Biochemist: The target is a DUF721 domain-containing protein from Flavobacteriales: MYRKKYEKRTSNQQSLSELIDFIFKQAGKEELMLEVKAEIAWRKLMGTFLEQWTDKMEVKKGVIYLKINSPAMRNEIIYAKSKIIENINEELDKDYIYDLKIY

The starting binder is this nanobody, numbered sequentially along its chain: ELQLVESGGGLVQAGGSLTVSCAASGRSISNFTLGWSRQAPGKERELVAVINSFLITNYADTVKGRFTISRDNAKNTLYLQMNSLKPEDTAMYYCAAEDVNDSGVDYWGQGTQVTVSG

Predicted complex (target, then binder):
């Protein structure tokens, strides 16, 4: 379950080394969260009705990868590529997705 | 609570055209993926046309080039224009809406009968 509220915050001091480790961990965790959130946003925008024509969808490092087994649907997605990216990024509240590749 | 009511079904001769409509109420359809399914006697329900909130569409092979799905979010209405109708298009046609925020929850109308003679 996604929690909107942050975890309980500790006010205890942290050494500079621990803070750097925390930031590094947060950065790695944030990338994974953005990939998962982008996948959720994609499924929300496209809907499960269209999944019967989607052989594969995954998000990696800011790119959505798709295998679509309908030529007509593939063409429609290509025409709407920029708008899809814009709306997924609006859902993420971050300019994270920059490309959409169809195989 | 989204409610869907189909209309526009009827009897039509082969080669004819017909538009069926689905009026939605209770919620806006703006963020829903919408579809038309049909079920002929003795056959399984078939998803024949889909349109998402970005107007990405797809069609079953059996209706490609003959059917056109469209939506009017301002009127909260979904349409299916059916051209070059064939007797095998005879079925009960159901409007469907997918609530992607509540995975696995679909809304369905009660259907409108389309009968193609000839």

Structural biologist: Every structure and binding effect we discuss is computed, not measured.

Biochemist: Is the N58A/Y59K mutant a weaker or stronger partner for the target?

Structural biologist: Much stronger, by prediction, so it becomes the running best. In CDR2, Ala58 gives up asparagine's hydrogen bond to target Ser70 but still rests against target Trp53. Tyr59 only grazes that tryptophan, whereas Lys59 hydrogen-bonds to it through its own backbone, and framework Leu47 now reaches it too. A better fit around Trp53 may explain the gain, though this mutant cannot separate the substitutions.

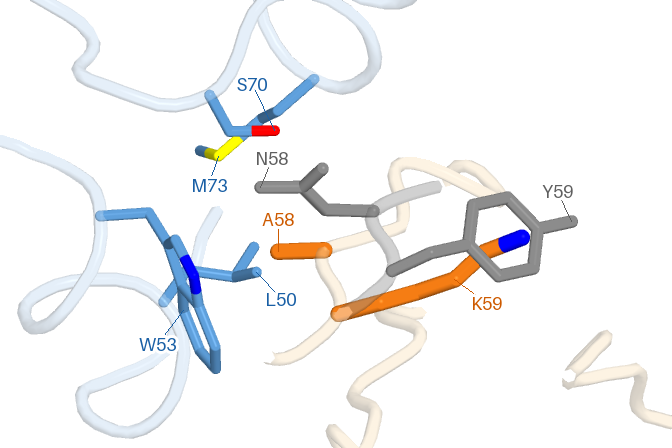
N58A/Y59K, with old side chains in gray, new ones in orange, and target Leu50, Trp53, Ser70 and Met73 in blue. Each close-up shows one of several predicted models, with close polar atoms joined by dashes; the text goes by what most predictions agree on, which may be fewer bonds.

Biochemist: Does the E98Q mutant hold on to the target more tightly?

Structural biologist: No, its predicted grip loosens sharply. Glu98 in CDR3 lies against target Gly47, Thr48 and Phe49, hydrogen-bonding to the Thr48 side chain and the backbone of Thr48 and Phe49. Glutamine keeps those bonds, but its packing shrinks to Phe49, the binder shifts, and its Ile56 leaves target Leu50. Glutamate's negative charge probably suits the exposed backbone NH groups where this target helix begins.

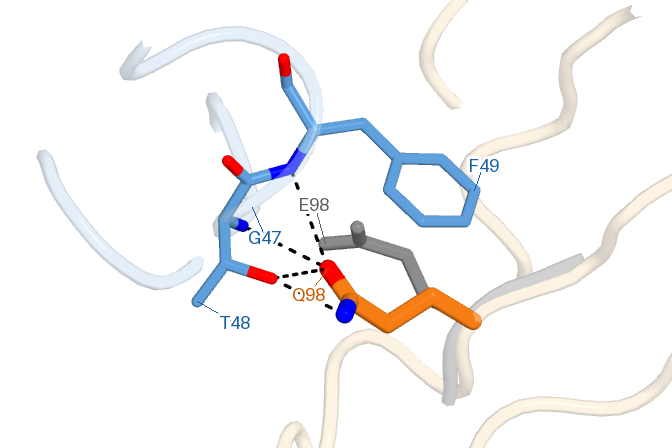
E98Q beside target Gly47, Thr48 and Phe49.

Biochemist: Any binding benefit from E98M?

Structural biologist: None, it's a severe predicted liability, and no reliable bound structure emerges. Methionine has similar reach but no carboxylate, so it presumably cannot replace glutamate's hydrogen bonds around target Thr48.

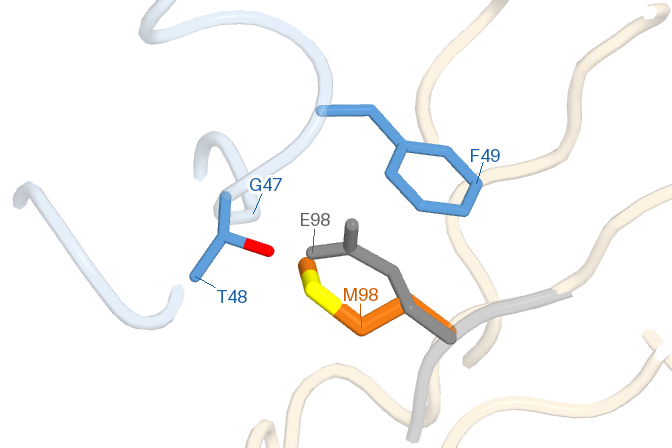
E98M overlaid on the earlier pose, with target Gly47, Thr48 and Phe49.

Biochemist: Could A58Y boost binding to the target?

Structural biologist: No, it is expected to reduce binding greatly. The binder's Ala58 sits against target Trp53, where a tyrosine ring may not fit. That is an inference, since the mutant cannot be placed with confidence.

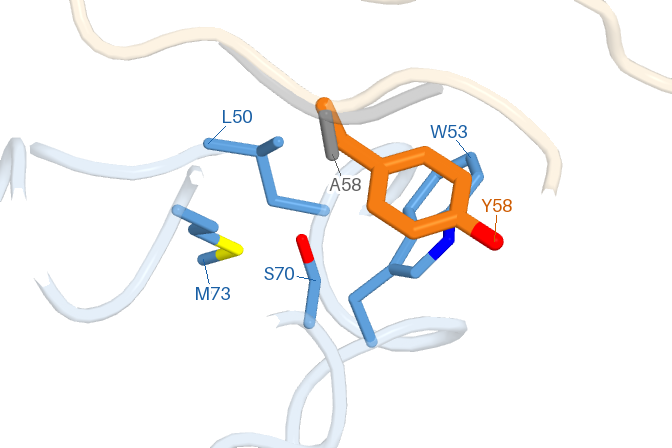
A58Y overlaid on the earlier pose, with target Leu50, Trp53, Ser70 and Met73.

Biochemist: Is A58L a gain-of-affinity substitution?

Structural biologist: No, computed affinity falls steeply, again without a dependable pose. Leucine is nonpolar like alanine but larger, which suggests that bulk is the difficulty beside target Trp53. The binder keeps Ala58.

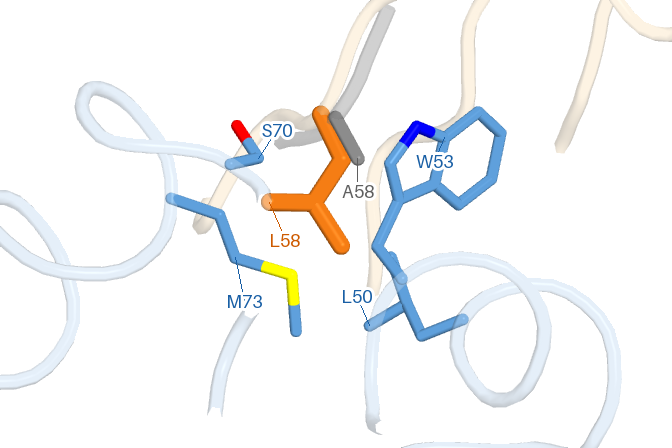
A58L overlaid on the earlier pose, with target Leu50, Trp53, Ser70 and Met73.

Biochemist: Does S103P make a weaker or stronger partner?

Structural biologist: Stronger, the prediction says, and this is the new running best. Neither serine nor proline at this CDR3 position touches the target consistently in this comparison, so contacts don't explain it. Proline restricts the backbone and might steady the loop in a useful shape.

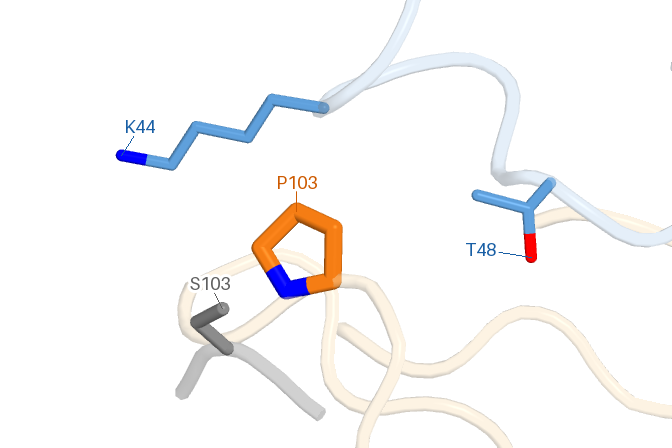
S103P near target Lys44 and Thr48, with the old binder overlaid on the new pose.

Biochemist: Does the E98H mutant hold on more tightly?

Structural biologist: No, its modelled grip is far looser, and its placement is uncertain. Histidine can form hydrogen bonds, but its mostly neutral ring seems a poor substitute for a carboxylate against target Thr48 and Phe49.

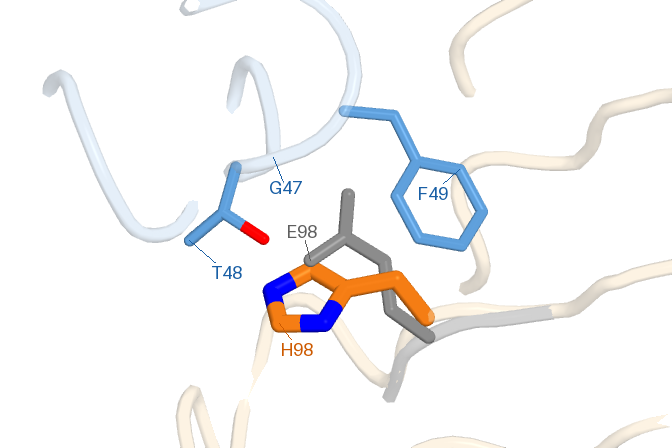
E98H overlaid on the earlier pose, with target Gly47, Thr48 and Phe49.

Biochemist: Any benefit from the pair A97L/E98H?

Structural biologist: None, predicted binding is far worse, with no trustworthy complex. Ala97 in CDR3 only brushes target Phe49. Losing the neighboring glutamate could account for the drop, so we learn only that leucine doesn't rescue it.

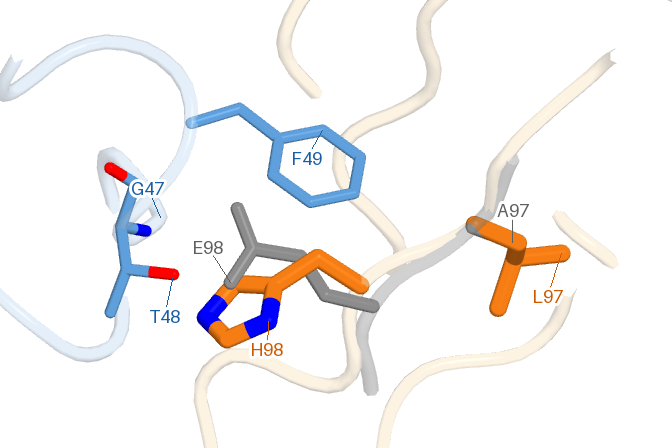
A97L/E98H overlaid on the earlier pose, with target Gly47, Thr48 and Phe49.

Biochemist: Could I56V strengthen binding?

Structural biologist: Yes, it is predicted to, and it joins the running best. In CDR2, valine meets the same target residues as isoleucine: Met46, Leu50, Met73, Glu76 and Ile77. Elsewhere, binder Asn101 loses its hydrogen bond to target Lys44. The contacts offer no clear reason for the gain, though a smaller branched side chain may settle more easily into this largely hydrophobic patch.

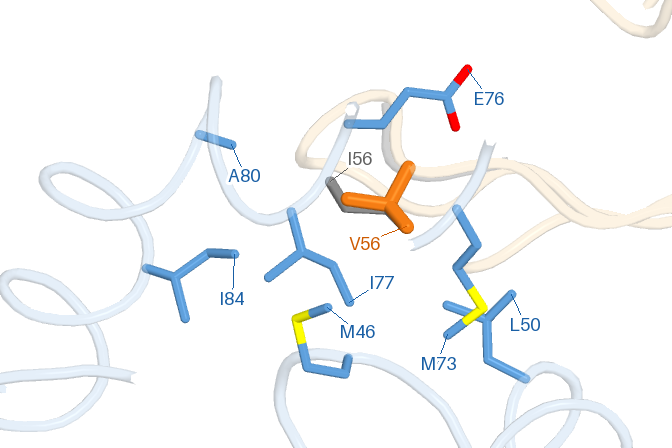
I56V among target Met46, Leu50, Met73, Glu76, Ile77, Ala80 and Ile84.

Biochemist: Does L34Y bring a gain in affinity?

Structural biologist: No, it reduces predicted affinity. Either residue at this CDR1 position hardly reaches target Phe49, but binder Val100 loses its contact with target Leu45. Position 34 usually points into a nanobody's core, so the larger ring may disturb the loops indirectly.

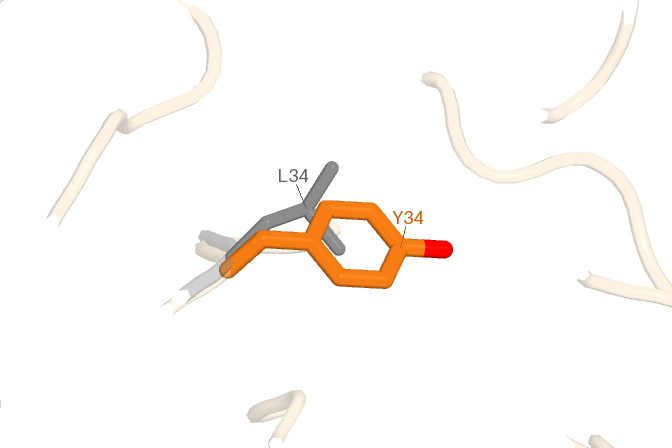
L34Y, with no target residue close enough to be drawn.

Biochemist: Is the V50W/N52V mutant a weaker or stronger partner?

Structural biologist: Far weaker, as modelled. In CDR2, Val50 nestles against target Phe49, Leu50 and Trp53, while Asn52 hydrogen-bonds to the backbone of target Met46. Trp50 takes over that bond and trades Trp53 for target Met73, and Val52 simply leans on Met46. The binder shifts and gains some contacts, but its Val56 pulls away from Met46, Leu50 and Met73. Tryptophan's bulk may pry the surfaces apart, although either substitution could contribute.

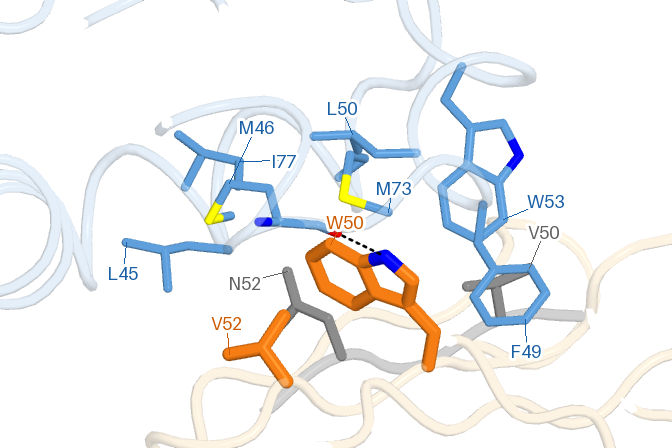
V50W/N52V with target Leu45, Met46, Phe49, Leu50, Trp53, Met73 and Ile77.

Biochemist: Does K59Y tighten the binder's hold?

Structural biologist: No, the predicted hold is much looser. With the starting tyrosine restored, the backbone bond to target Trp53 disappears and the binder docks differently, its Tyr59 just skimming target Ile23. Lysine therefore seems important in this background, though a backbone bond doesn't explain why its side chain is preferred.

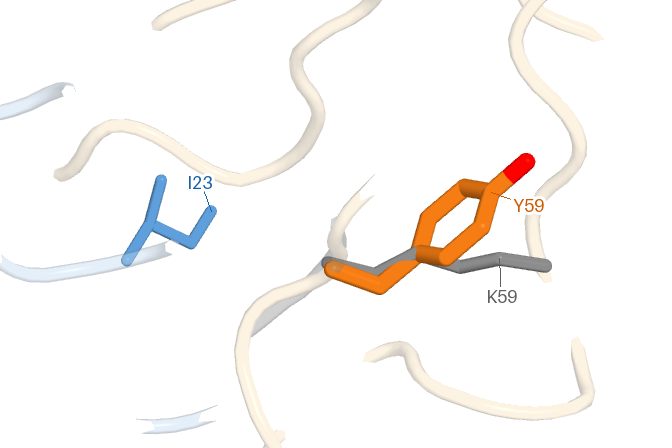
K59Y near target Ile23, with the old binder overlaid on the new pose.

Biochemist: Any binding benefit from K59L/E98H?

Structural biologist: None, it's a major computed liability, and no convincing pose is found. It alters both the residue that bonds to target Trp53 and the one that bonds to target Thr48. E98H is already very damaging alone, so leucine's share is unknown.

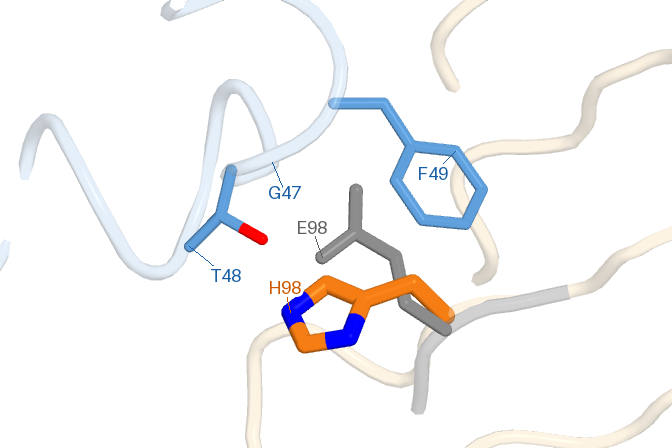
The E98H substitution of this pair overlaid on the earlier pose, with target Gly47, Thr48 and Phe49.

Biochemist: Could L34Q/G35T boost binding?

Structural biologist: No, expected binding drops heavily, leaving the bound arrangement unclear. Leu34 and Gly35 in CDR1 make only glancing contact with target Phe49, so direct contacts explain little. A polar group in the core or added bulk at position 35 might distort the binding face.

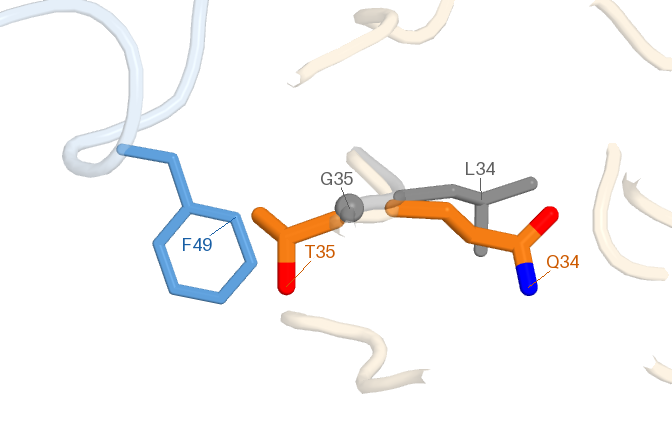
L34Q/G35T overlaid on the earlier pose, with target Phe49.

Biochemist: Is N101S a gain-of-affinity substitution?

Structural biologist: No, predicted affinity is about the same, and the running best keeps Asn101. This CDR3 residue now scarcely meets target Lys44, and serine does likewise, so there is probably little to gain or lose.

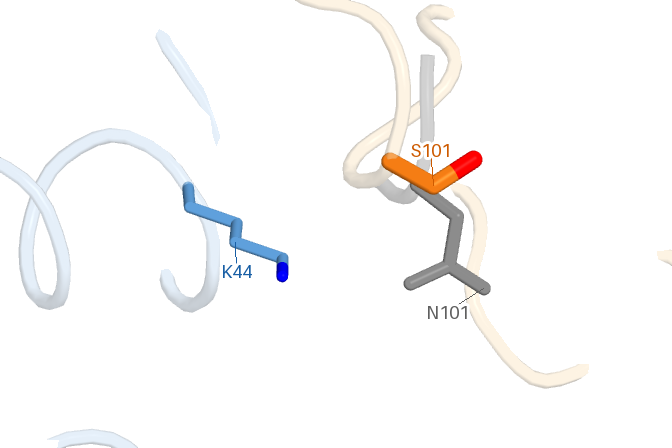
N101S beside target Lys44.

Biochemist: Is the S53I mutant a weaker or stronger partner?

Structural biologist: Stronger in the prediction, making it the running best. Serine and isoleucine at this CDR2 position both merely graze target Leu45. A nonpolar neighbor may suit that leucine, but the contacts don't establish why binding should improve.

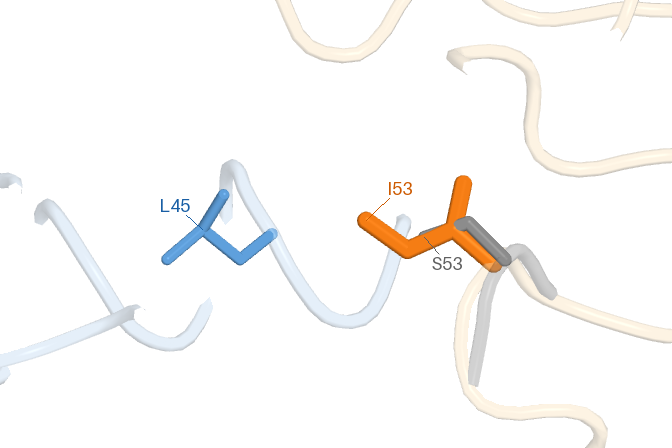
S53I near target Leu45, with the old binder overlaid on the new pose.

Biochemist: Does the V100L mutant hold on more tightly?

Structural biologist: No, its computed grip stays similar, so valine remains. Both side chains lie against target Lys44 and Leu45. Binder Pro103, which by now rests on Lys44, loses that contact in the mutant. The extra length apparently brings no net advantage.

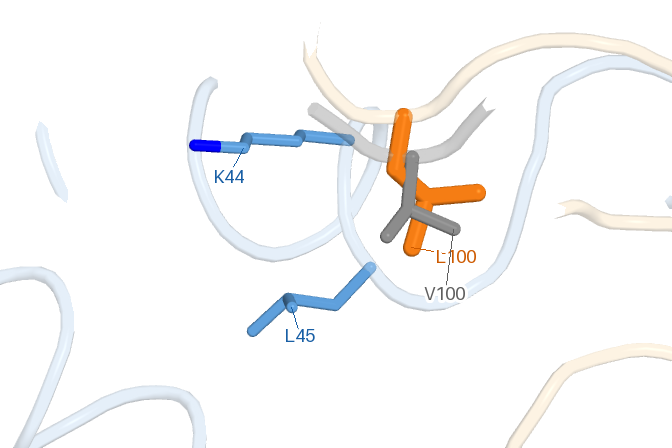
V100L beside target Lys44 and Leu45.

Biochemist: Any benefit from E98K/D106L?

Structural biologist: None, it carries a large predicted penalty. In CDR3, Glu98 engages target Gly47 through Phe49 and Asp106 touches Phe49, but neither replacement keeps a lasting contact. The binder shifts, also separating its Leu47 from target Phe49, Val100 from target Leu45 and Pro103 from target Lys44. Reversing the charge at the start of the helix is a plausible cause, but D106L may contribute.

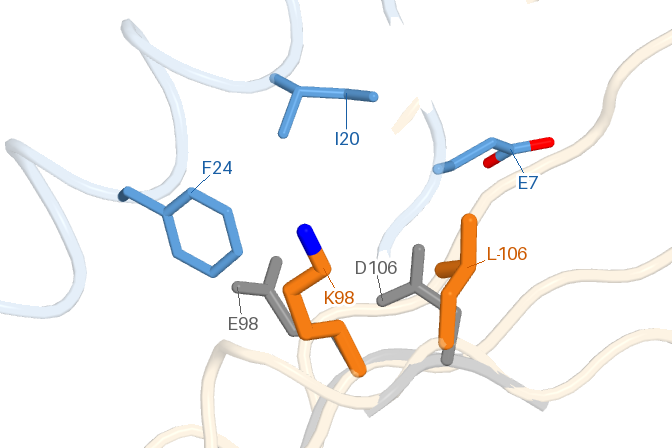
E98K/D106L with target Glu7, Ile20 and Phe24, the old binder overlaid on the new pose.

Biochemist: Which design is best overall?

Structural biologist: The one carrying S53I/I56V/N58A/Y59K/S103P, which has a confidently modelled interface and is predicted to bind far better than the start: ELQLVESGGGLVQAGGSLTVSCAASGRSISNFTLGWSRQAPGKERELVAVINIFLVTAKADTVKGRFTISRDNAKNTLYLQMNSLKPEDTAMYYCAAEDVNDPGVDYWGQGTQVTVSG

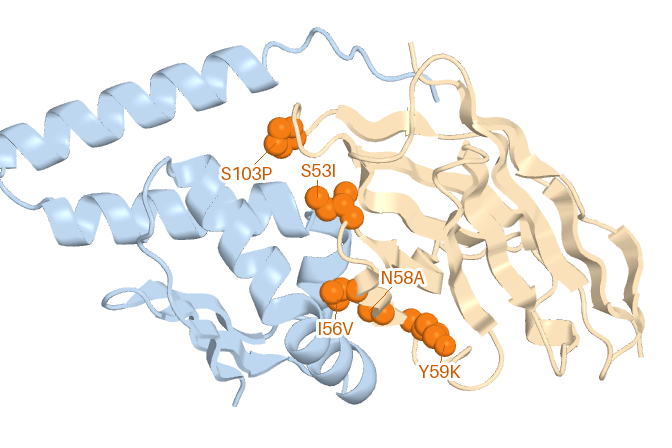
The final complex, with the target in pale blue, the binder in pale orange and side chains that differ from the start as orange spheres.

Biochemist: So what does this target want from a binder?

Structural biologist: The predictions favor nonpolar packing anchored by hydrogen bonds. Binder Leu47, Val50 and a small Ala58 cover the target's Phe49, Leu50 and Trp53 patch. A compact Val56 fits among target Met46, Met73 and Ile77, while binder Phe54 lies against target Leu45 and Ile84. For polar anchors, they favor glutamate at 98 facing target Thr48 and lysine at 59, whose backbone bonds to Trp53. The best design also keeps bonds from its Asn52 to the target's Met46 backbone and from its Thr57 to target Glu76.

At the binder's edges, Ile53 and Pro103 are favored for less clear reasons, and positions 100 and 101 tolerate the modest changes tried. The predictions argue against replacing Glu98, enlarging Ala58, putting tyrosine at 34 or 59, and the pairs V50W/N52V and L34Q/G35T.